# Mutating a minibinder against a Ger(x)C family spore germination protein

The target was a Ger(x)C family spore germination C-terminal domain-containing protein from Bacillaceae.

Target sequence: GAAIIKGKTNKMIGFLNEEELDGLTWITGKGKGGLVKSFDKKTGQLIVYEIESMKSHIEPHVKGNNIFFDVHIESEGRLSENWVVSGNPLKNQFLQKVQKNSEKKVEHLVKNTVEKMQKEYKVDVAGFGNQLRIKRPRVWMRVKDNWDQTFSEVPINYDVKLMIKDYGTSGSNK

Starting binder sequence: SSEELLEALAAMSWEEAREFARELIEFIEAGGKEFTFKGREYNYEFSKVDLKDDYILIVPRPLN

Structure prediction before any mutation:
Amino acid sequence: GAAIIKGKTNKMIGFLNEEELDGLTWITGKGKGGLVKSFDKKTGQLIVYEIESMKSHIEPHVKGNNIFFDVHIESEGRLSENWVVSGNPLKNQFLQKVQKNSEKKVEHLVKNTVEKMQKEYKVDVAGFGNQLRIKRPRVWMRVKDNWDQTFSEVPINYDVKLMIKDYGTSGSNK
Amino acid sequence: SSEELLEALAAMSWEEAREFARELIEFIEAGGKEFTFKGREYNYEFSKVDLKDDYILIVPRPLN
Repeated sequence: GAAIIKGKTNKMIGFLNEEELDGLTWITGKGKGGLVKSFDKKTGQLIVYEIESMKSHIEPHVKGNNIFFDVHIESEGRLSENWVVSGNPLKNQFLQKVQKNSEKKVEHLVKNTVEKMQKEYKVDVAGFGNQLRIKRPRVWMRVKDNWDQTFSEVPINYDVKLMIKDYGTSGSNK
Repeated sequence: SSEELLEALAAMSWEEAREFARELIEFIEAGGKEFTFKGREYNYEFSKVDLKDDYILIVPRPLN
């Protein structure tokens, strides 16, 4: 987990659990690996996406006095366990389903973490303000002194794309 | 445990928490092994510390 200390409230201590810290890792794009676990609703099978890369782009947009963000998350990875897919003639359809399920899981993790930071703590630990400062510096100068409050209200849209590399061999090799 | 660290941080003033974070960053950069702050040991393998003007983020990992 992670501890957040916010000085403006004089003793506000926030906490992100492991799943919420995973969401923070995704939105910052600074993960070095890990797993995304989801379930195939049809079979109940546990599906494990193994992360090989993650990348995040936070894009600020300004329309008049309104600020909003688009978050684009991209990842490449592979199926960590493949005891159902190996030798399956419907492999591509299954991999597409796993990809979609994993994308939804990642979006859920990220959205939940960011909403907790916006609504519960009102603190921007993911760096939305820094991206506004870099990409829209004049707008940043207008809002920086009250950024916590502004951040708590900004709309954020998410787009997650995961690409599962083809699983070409059975077993633990590669 | 994480609960013990959270209790300790909650007991600090904002200025103490900033000093804790600053010393911890220096400790990590120096490659230290056992972190002590104001006579108390914090036996964690800290993976990240952000010290900003308006917040502090600390990611602890307790030693096994």

All structures and binding effects described here were predicted by computer, and none is an experimental finding.

## 1. Leucine in place of Asp54

The first mutant had leucine in place of Asp54, a binder loop residue whose negative charge lay near that of the target's Asp148. The bottom line was poorer predicted binding, and the starting design remained the template, the best design so far on which each mutant was built.

The mutant had no reliable bound pose. Leucine removed the clash of charges, but a bulky, oily side chain may have been a poor match for this polar spot.

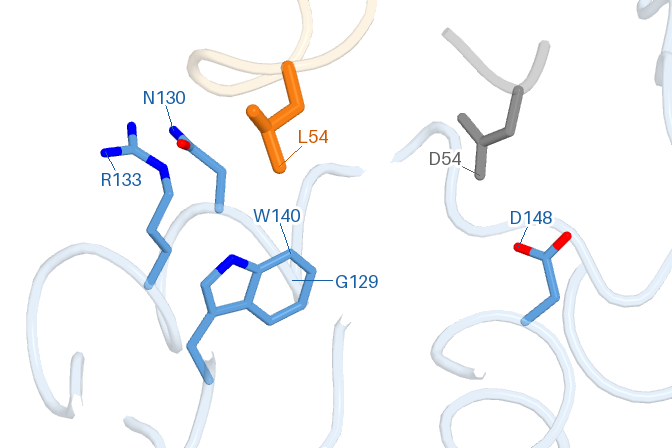
Leucine in place of Asp54, laid onto the template's pose near target Arg133, Trp140 and Asp148, with the old side chain gray, the new one orange and target residues blue. Each close-up shows one of several predicted models, with close polar atoms joined by dashes; the description keeps to bonds found in a majority of the models.

## 2. Asparagine in place of Asp54

Next came asparagine in place of Asp54, the same acid beside target Asp148. The mutation likely made the binder neither tighter nor looser than the template, and it was not kept.

Asparagine, a neutral amide of about the same size, formed a hydrogen bond to Asp148. Since trading repulsion for this bond brought no clear gain, the like charges were probably a minor burden.

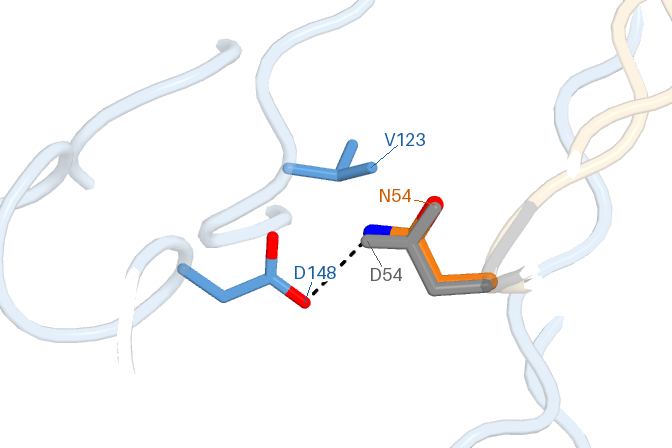
Asparagine in place of Asp54, with target Val123 and Asp148.

## 3. Phenylalanine in place of Leu57

The binder was altered by putting phenylalanine in place of Leu57, a strand residue that only grazed target Ala2, Ala3, Ile4 and Leu24. Its predicted grip stayed about as it was, so leucine was retained.

The ring rested against target Ala2, Ile4, Leu16, Leu24 and Val125. This hydrophobic patch evidently had room for it in this pose, though the added contact earned no clear advantage.

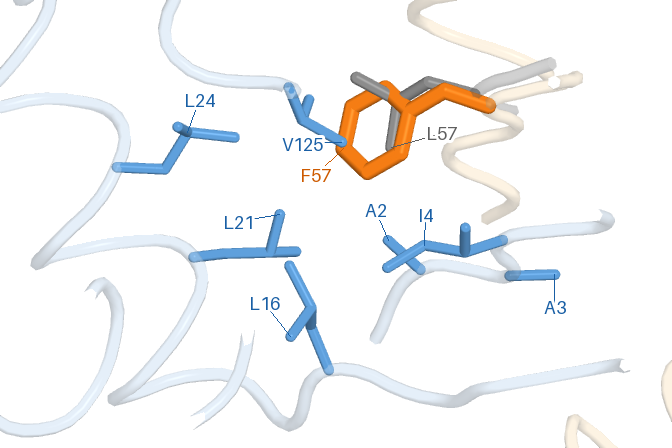
Phenylalanine in place of Leu57, among target Ala2, Ile4, Leu16, Leu24 and Val125.

## 4. Valine in place of Ile58

This mutant carried valine in place of Ile58, a binder strand residue whose backbone was hydrogen-bonded to that of target Ala3. Predicted binding was essentially unaffected, and the template stood.

Valine preserved the bond, while binder Asp54 picked up contact with target Lys8. Valine and isoleucine are both beta-branched and well suited to strands, which probably made them interchangeable here.

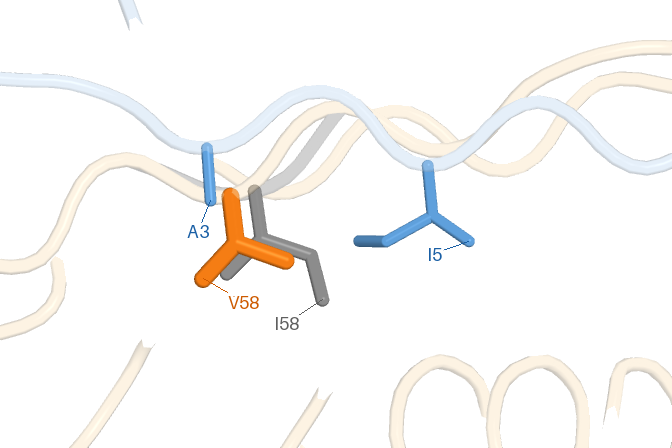
Valine in place of Ile58, beside target Ala3 and Ile5.

## 5. Serine in place of Asp54

Serine was tried in place of Asp54, the loop residue close to target Asp148. Relative to the template, this likely made a tighter binder, and the mutant became the new template.

The pose shifted. Ser54 formed a backbone-to-backbone hydrogen bond with target Gly7 and lay against Lys8. Binder Leu6 gained contact with target Gly1 and Ala2, and Leu9 with target Met12, while binder Trp14 left target Ile5, Lys6 and Gly7. Loss of charge alone could not explain the result, because leucine and asparagine were also neutral. Serine's small size may have let the loop settle against the target's backbone.

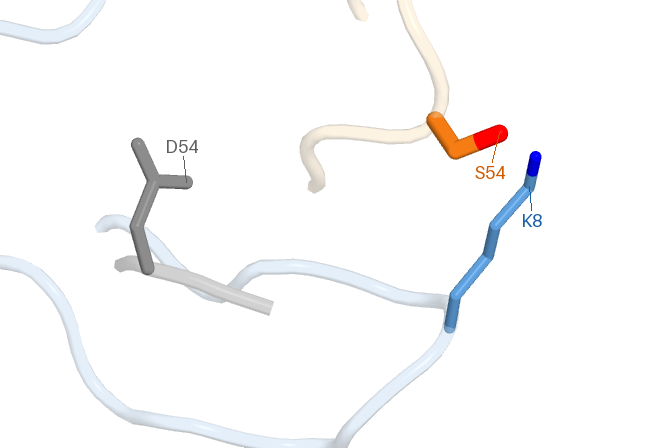
Serine in place of Asp54, near target Lys8, with the old binder laid onto the new pose.

## 6. Leucine in place of Arg22

The binder's second helix received leucine in place of Arg22, which had leaned on target Asn10. The modelled grip was left much the same, and the mutation was dropped.

Leucine touched Asn10 too, suggesting that this contact did not need a positive charge. Nearby, binder Arg18 exchanged its packing against target Thr9 for a hydrogen bond to that residue's backbone.

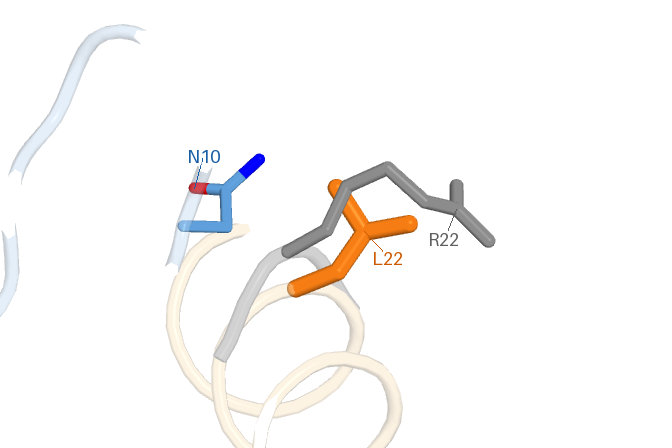
Leucine in place of Arg22, next to target Asn10.

## 7. Proline in place of Ser2

The next mutation put proline in place of Ser2, which began the binder's first helix and brushed target Gly1 and Glu18. The result was improved predicted binding, and this mutant, with Pro2 and Ser54, took over as the template.

Proline made no consistent contact with the target, so the contacts did not explain the gain. Proline is often well accommodated at the start of a helix, and it may have steadied this end of the binder.

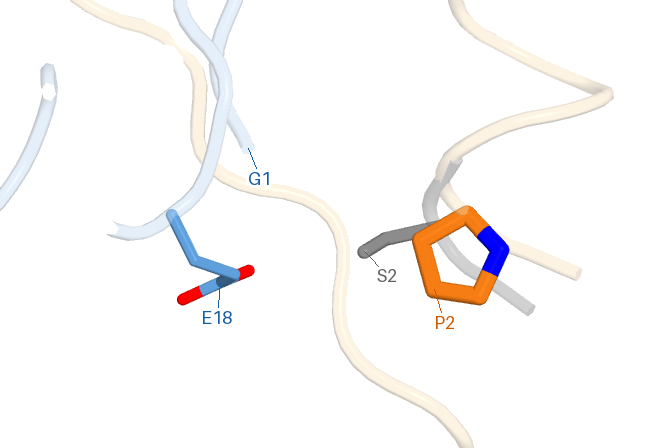
Proline in place of Ser2, with target Gly1 and Glu18.

## 8. Tryptophan in place of Arg61

This mutant had tryptophan in place of Arg61, a binder strand residue that formed a salt bridge with target Glu18. It was likely a far looser binder than the template and was discarded.

No dependable pose emerged. Tryptophan has neither arginine's positive charge nor its flexible reach, so losing the salt bridge was a plausible cause.

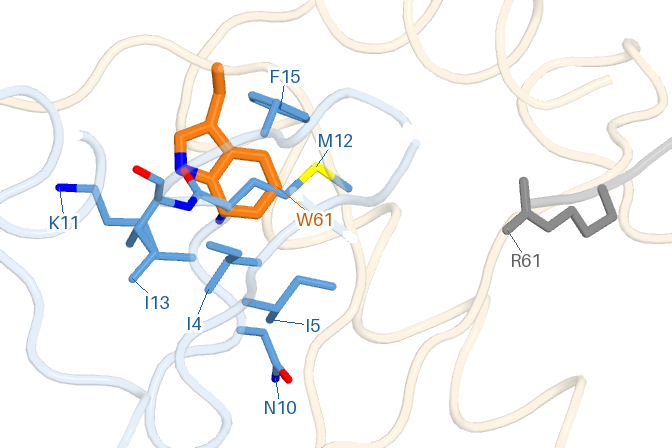
Tryptophan in place of Arg61, laid onto the template's pose, with target residues including Ile4, Ile5, Ile13 and Phe15.

## 9. Methionine in place of Leu57

The binder was given methionine in place of Leu57, which in the current template nestled against target Ala2, Leu21 and Leu24. Its predicted grip was greatly loosened, and leucine stayed.

Methionine touched Ala2, Ile4 and Leu24 but no longer Leu21, and the pose moved. Binder Leu9 met target Ile5, and both Leu9 and Ala10 made backbone hydrogen bonds to target Lys11. Binder Leu6 lost target Gly1 and Ala2, and binder Glu3 drew away from the like-charged target Glu18. Methionine is also hydrophobic, so leucine's compact, branched shape probably mattered in this template.

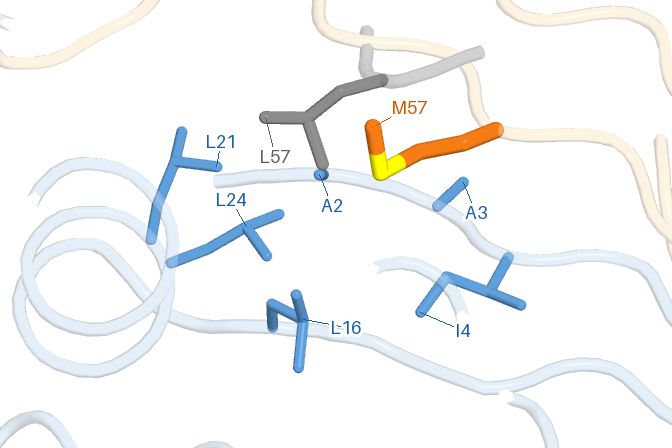
Methionine in place of Leu57, among target Ala2, Ile4, Leu21 and Leu24.

## 10. Phenylalanine in place of Leu57, with Pro2 and Ser54

Phenylalanine in place of Leu57 was tested again, now in a template where the leucine sat against target Ala2, Leu21 and Leu24. The bottom line was much poorer predicted binding, and the template was unchanged.

The mutant could not be placed on the target with confidence, although the same mutation had been neutral in the starting design. Leu57 had since become more closely packed, perhaps leaving no room for a ring. A mutation's effect could thus depend on those made before it.

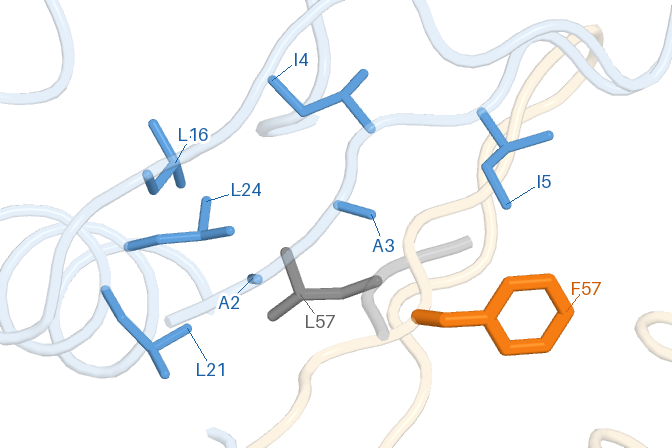
Phenylalanine in place of Leu57, with target Ala2, Ile4, Leu21 and Leu24.

## 11. Phenylalanine in place of Arg61

Here phenylalanine stood in place of Arg61, the binder's salt-bridge partner for target Glu18. The mutation likely made a much looser binder, so arginine was kept.

As with tryptophan, the bound pose was uncertain. Both aromatic residues removed the charge pairing, which pointed to its importance, although their rigid bulk could also have contributed.

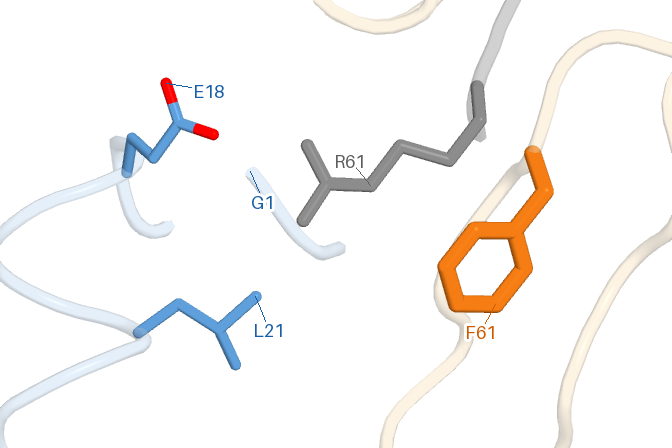
Phenylalanine in place of Arg61, near target Gly1, Glu18 and Leu21.

## 12. Valine in place of Leu51

The binder's first strand was altered by valine in place of Leu51, which had pressed against target Leu24 and Val125. The computed grip weakened sharply, and the mutation was not carried forward.

Valine made no lasting target contact, probably because it was too short to reach this hydrophobic pair. The pose shifted with changes like those in the methionine mutant: binder Leu9 reached target Ile5, Leu9 and Ala10 bonded to target Lys11, and binder Leu6 lost target Gly1 and Ala2.

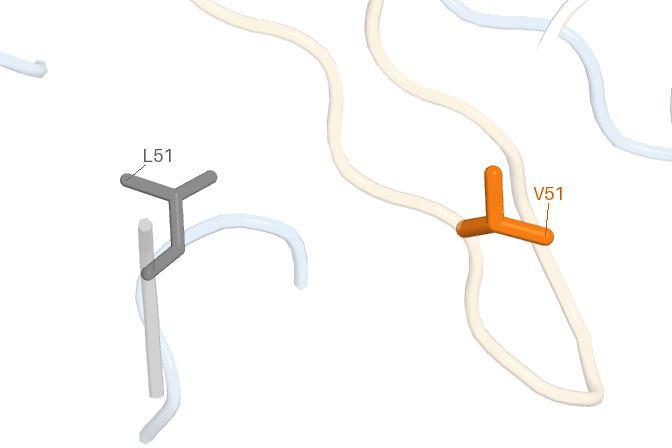
Valine in place of Leu51, with the old binder laid onto the new pose and no target residue close enough to draw.

## 13. Histidine in place of Arg18

This mutant placed histidine in the binder's second helix in place of Arg18, which had lain along target Thr9 and Asn10. Predicted binding was far poorer, and the template was retained.

Histidine instead touched target Lys11 and Met12 and hydrogen-bonded to the Met12 backbone. Farther off, binder Leu51 lost target Val125, and binder Lys52 lost both its backbone bond with Val125 and its contact with Ala126. The shorter side chain may have won its local contacts at the expense of the other side of the interface.

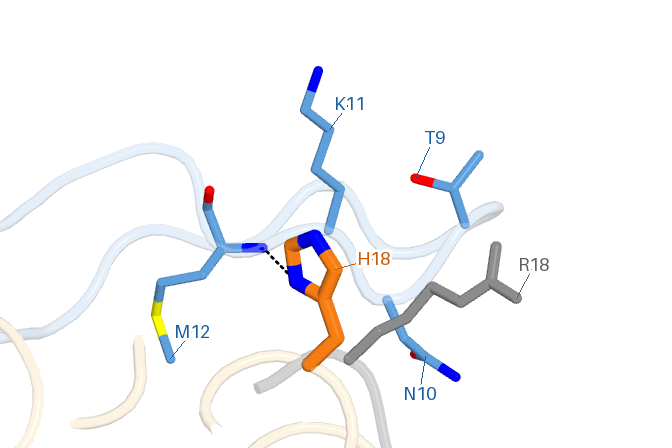
Histidine in place of Arg18, beside target Thr9, Asn10, Lys11 and Met12.

## 14. Glycine in place of Ser1

Glycine was introduced in place of Ser1, the binder's first residue, which had no regular contact with the target. It likely made the binder looser than the template, and serine remained.

Glycine made no steady contact either, yet backbone hydrogen bonds disappeared between binder Lys52 and target Val125 and between binder Asp53 and target Lys6. Nothing local explained those losses. Serine can cap the start of a helix, so an indirect structural effect was possible.

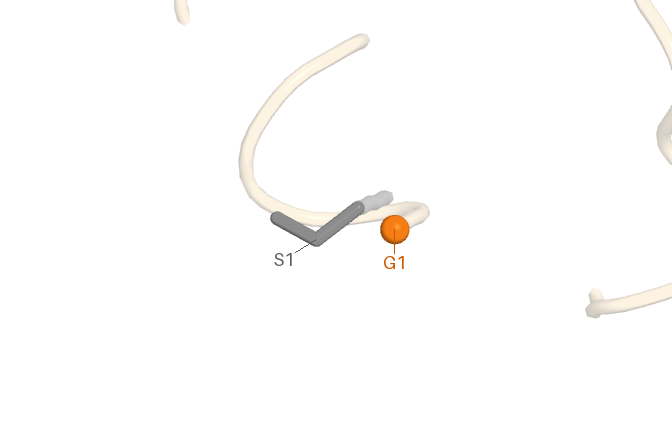
Glycine in place of Ser1, with no target residue near enough to show.

## 15. Tyrosine in place of Ala17

The binder's second helix was altered by tyrosine in place of Ala17, which had only skimmed target Asn10 and Met12. The predicted grip was loosened, and the template stayed as it was.

Tyrosine packed against target Asn10, Lys11 and Met12 and hydrogen-bonded to the backbones of Asn10 and Met12, while binder Leu57 gained target Ile4. However, binder Arg18 lost target Thr9 and Asn10, and binder Ala21 lost target Ile5. The large ring seemed to displace its neighbors' contacts.

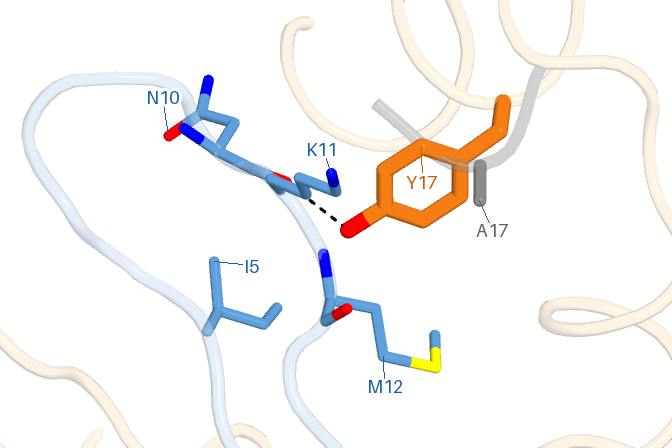
Tyrosine in place of Ala17, with target Ile5, Asn10, Lys11 and Met12.

## 16. Phenylalanine in place of Pro60

This mutant had phenylalanine in place of Pro60, a binder strand residue in faint contact with target Gly1 and Ala2. The bottom line was improved predicted binding, and the mutant became the template.

Phe60 formed a backbone-to-backbone hydrogen bond with target Gly1 and packed against Gly1, Ala2, Ala3 and Phe15. In the shifted pose, binder Pro2 met target Phe15, Leu6 left target Gly1 and Ala2 and gained Ile13, and Leu9 reached target Ile5. Binder Glu3 also moved away from target Glu18. Proline lacks a backbone amide hydrogen, so replacing it probably helped extend the strand pairing, while the ring covered a hydrophobic surface.

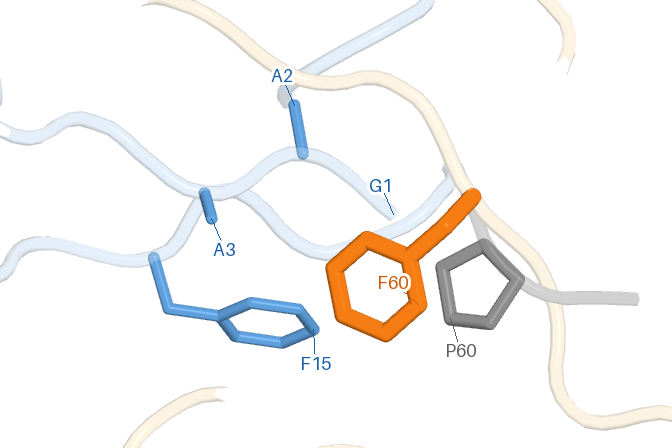
Phenylalanine in place of Pro60, against target Gly1, Ala2, Ala3 and Phe15.

## The best design and what the target favored

The best design combined proline in place of Ser2, serine in place of Asp54 and phenylalanine in place of Pro60. It was predicted to bind far better than the starting design, with a confidently modelled interface.

Final binder sequence: SPEELLEALAAMSWEEAREFARELIEFIEAGGKEFTFKGREYNYEFSKVDLKDSYILIVFRPLN

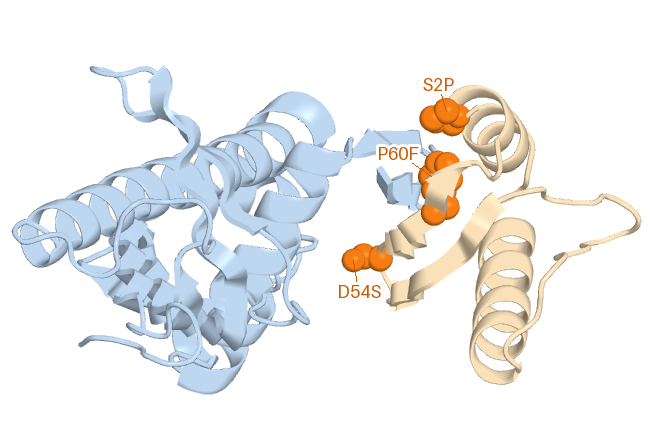
The whole final complex, with the target pale blue, the binder pale orange and the side chains that differ from the start as orange spheres.

The predictions favored a binder that paired a strand with the target's first strand, through backbone bonds from binder Ile56, Ile58 and Phe60 to target Ile5, Ala3 and Gly1. Hydrophobic side chains surrounded this pairing. Binder Tyr55 covered target Val123 and Val125, Leu57 met Ile4 and Leu24, and Val59 met Leu21. Binder Pro2, Leu6, Leu9 and Phe60 together covered target Ala3, Ile5, Ile13 and Phe15, and Trp14 again lay along target Ile5 through Lys8. The backbones of binder Leu9, Ala10 and Met12 bonded to target Lys11, though similar bonds also appeared in mutants predicted to bind much worse.

Among the residues tried, the predictions preferred arginine at binder position 61 to pair with target Glu18, leucine at 51 and 57, a small polar serine at 54, phenylalanine at 60, and serine followed by proline at the binder's start. Positions 22 and 58 tolerated leucine and valine, respectively. The predictions argued against aromatics at 61, methionine or phenylalanine at 57 once that site was closely packed, a shorter side chain at 51, leucine at 54 and glycine at 1. They also disfavored tyrosine at 17 and histidine at 18, whose new contacts came with the loss of existing ones.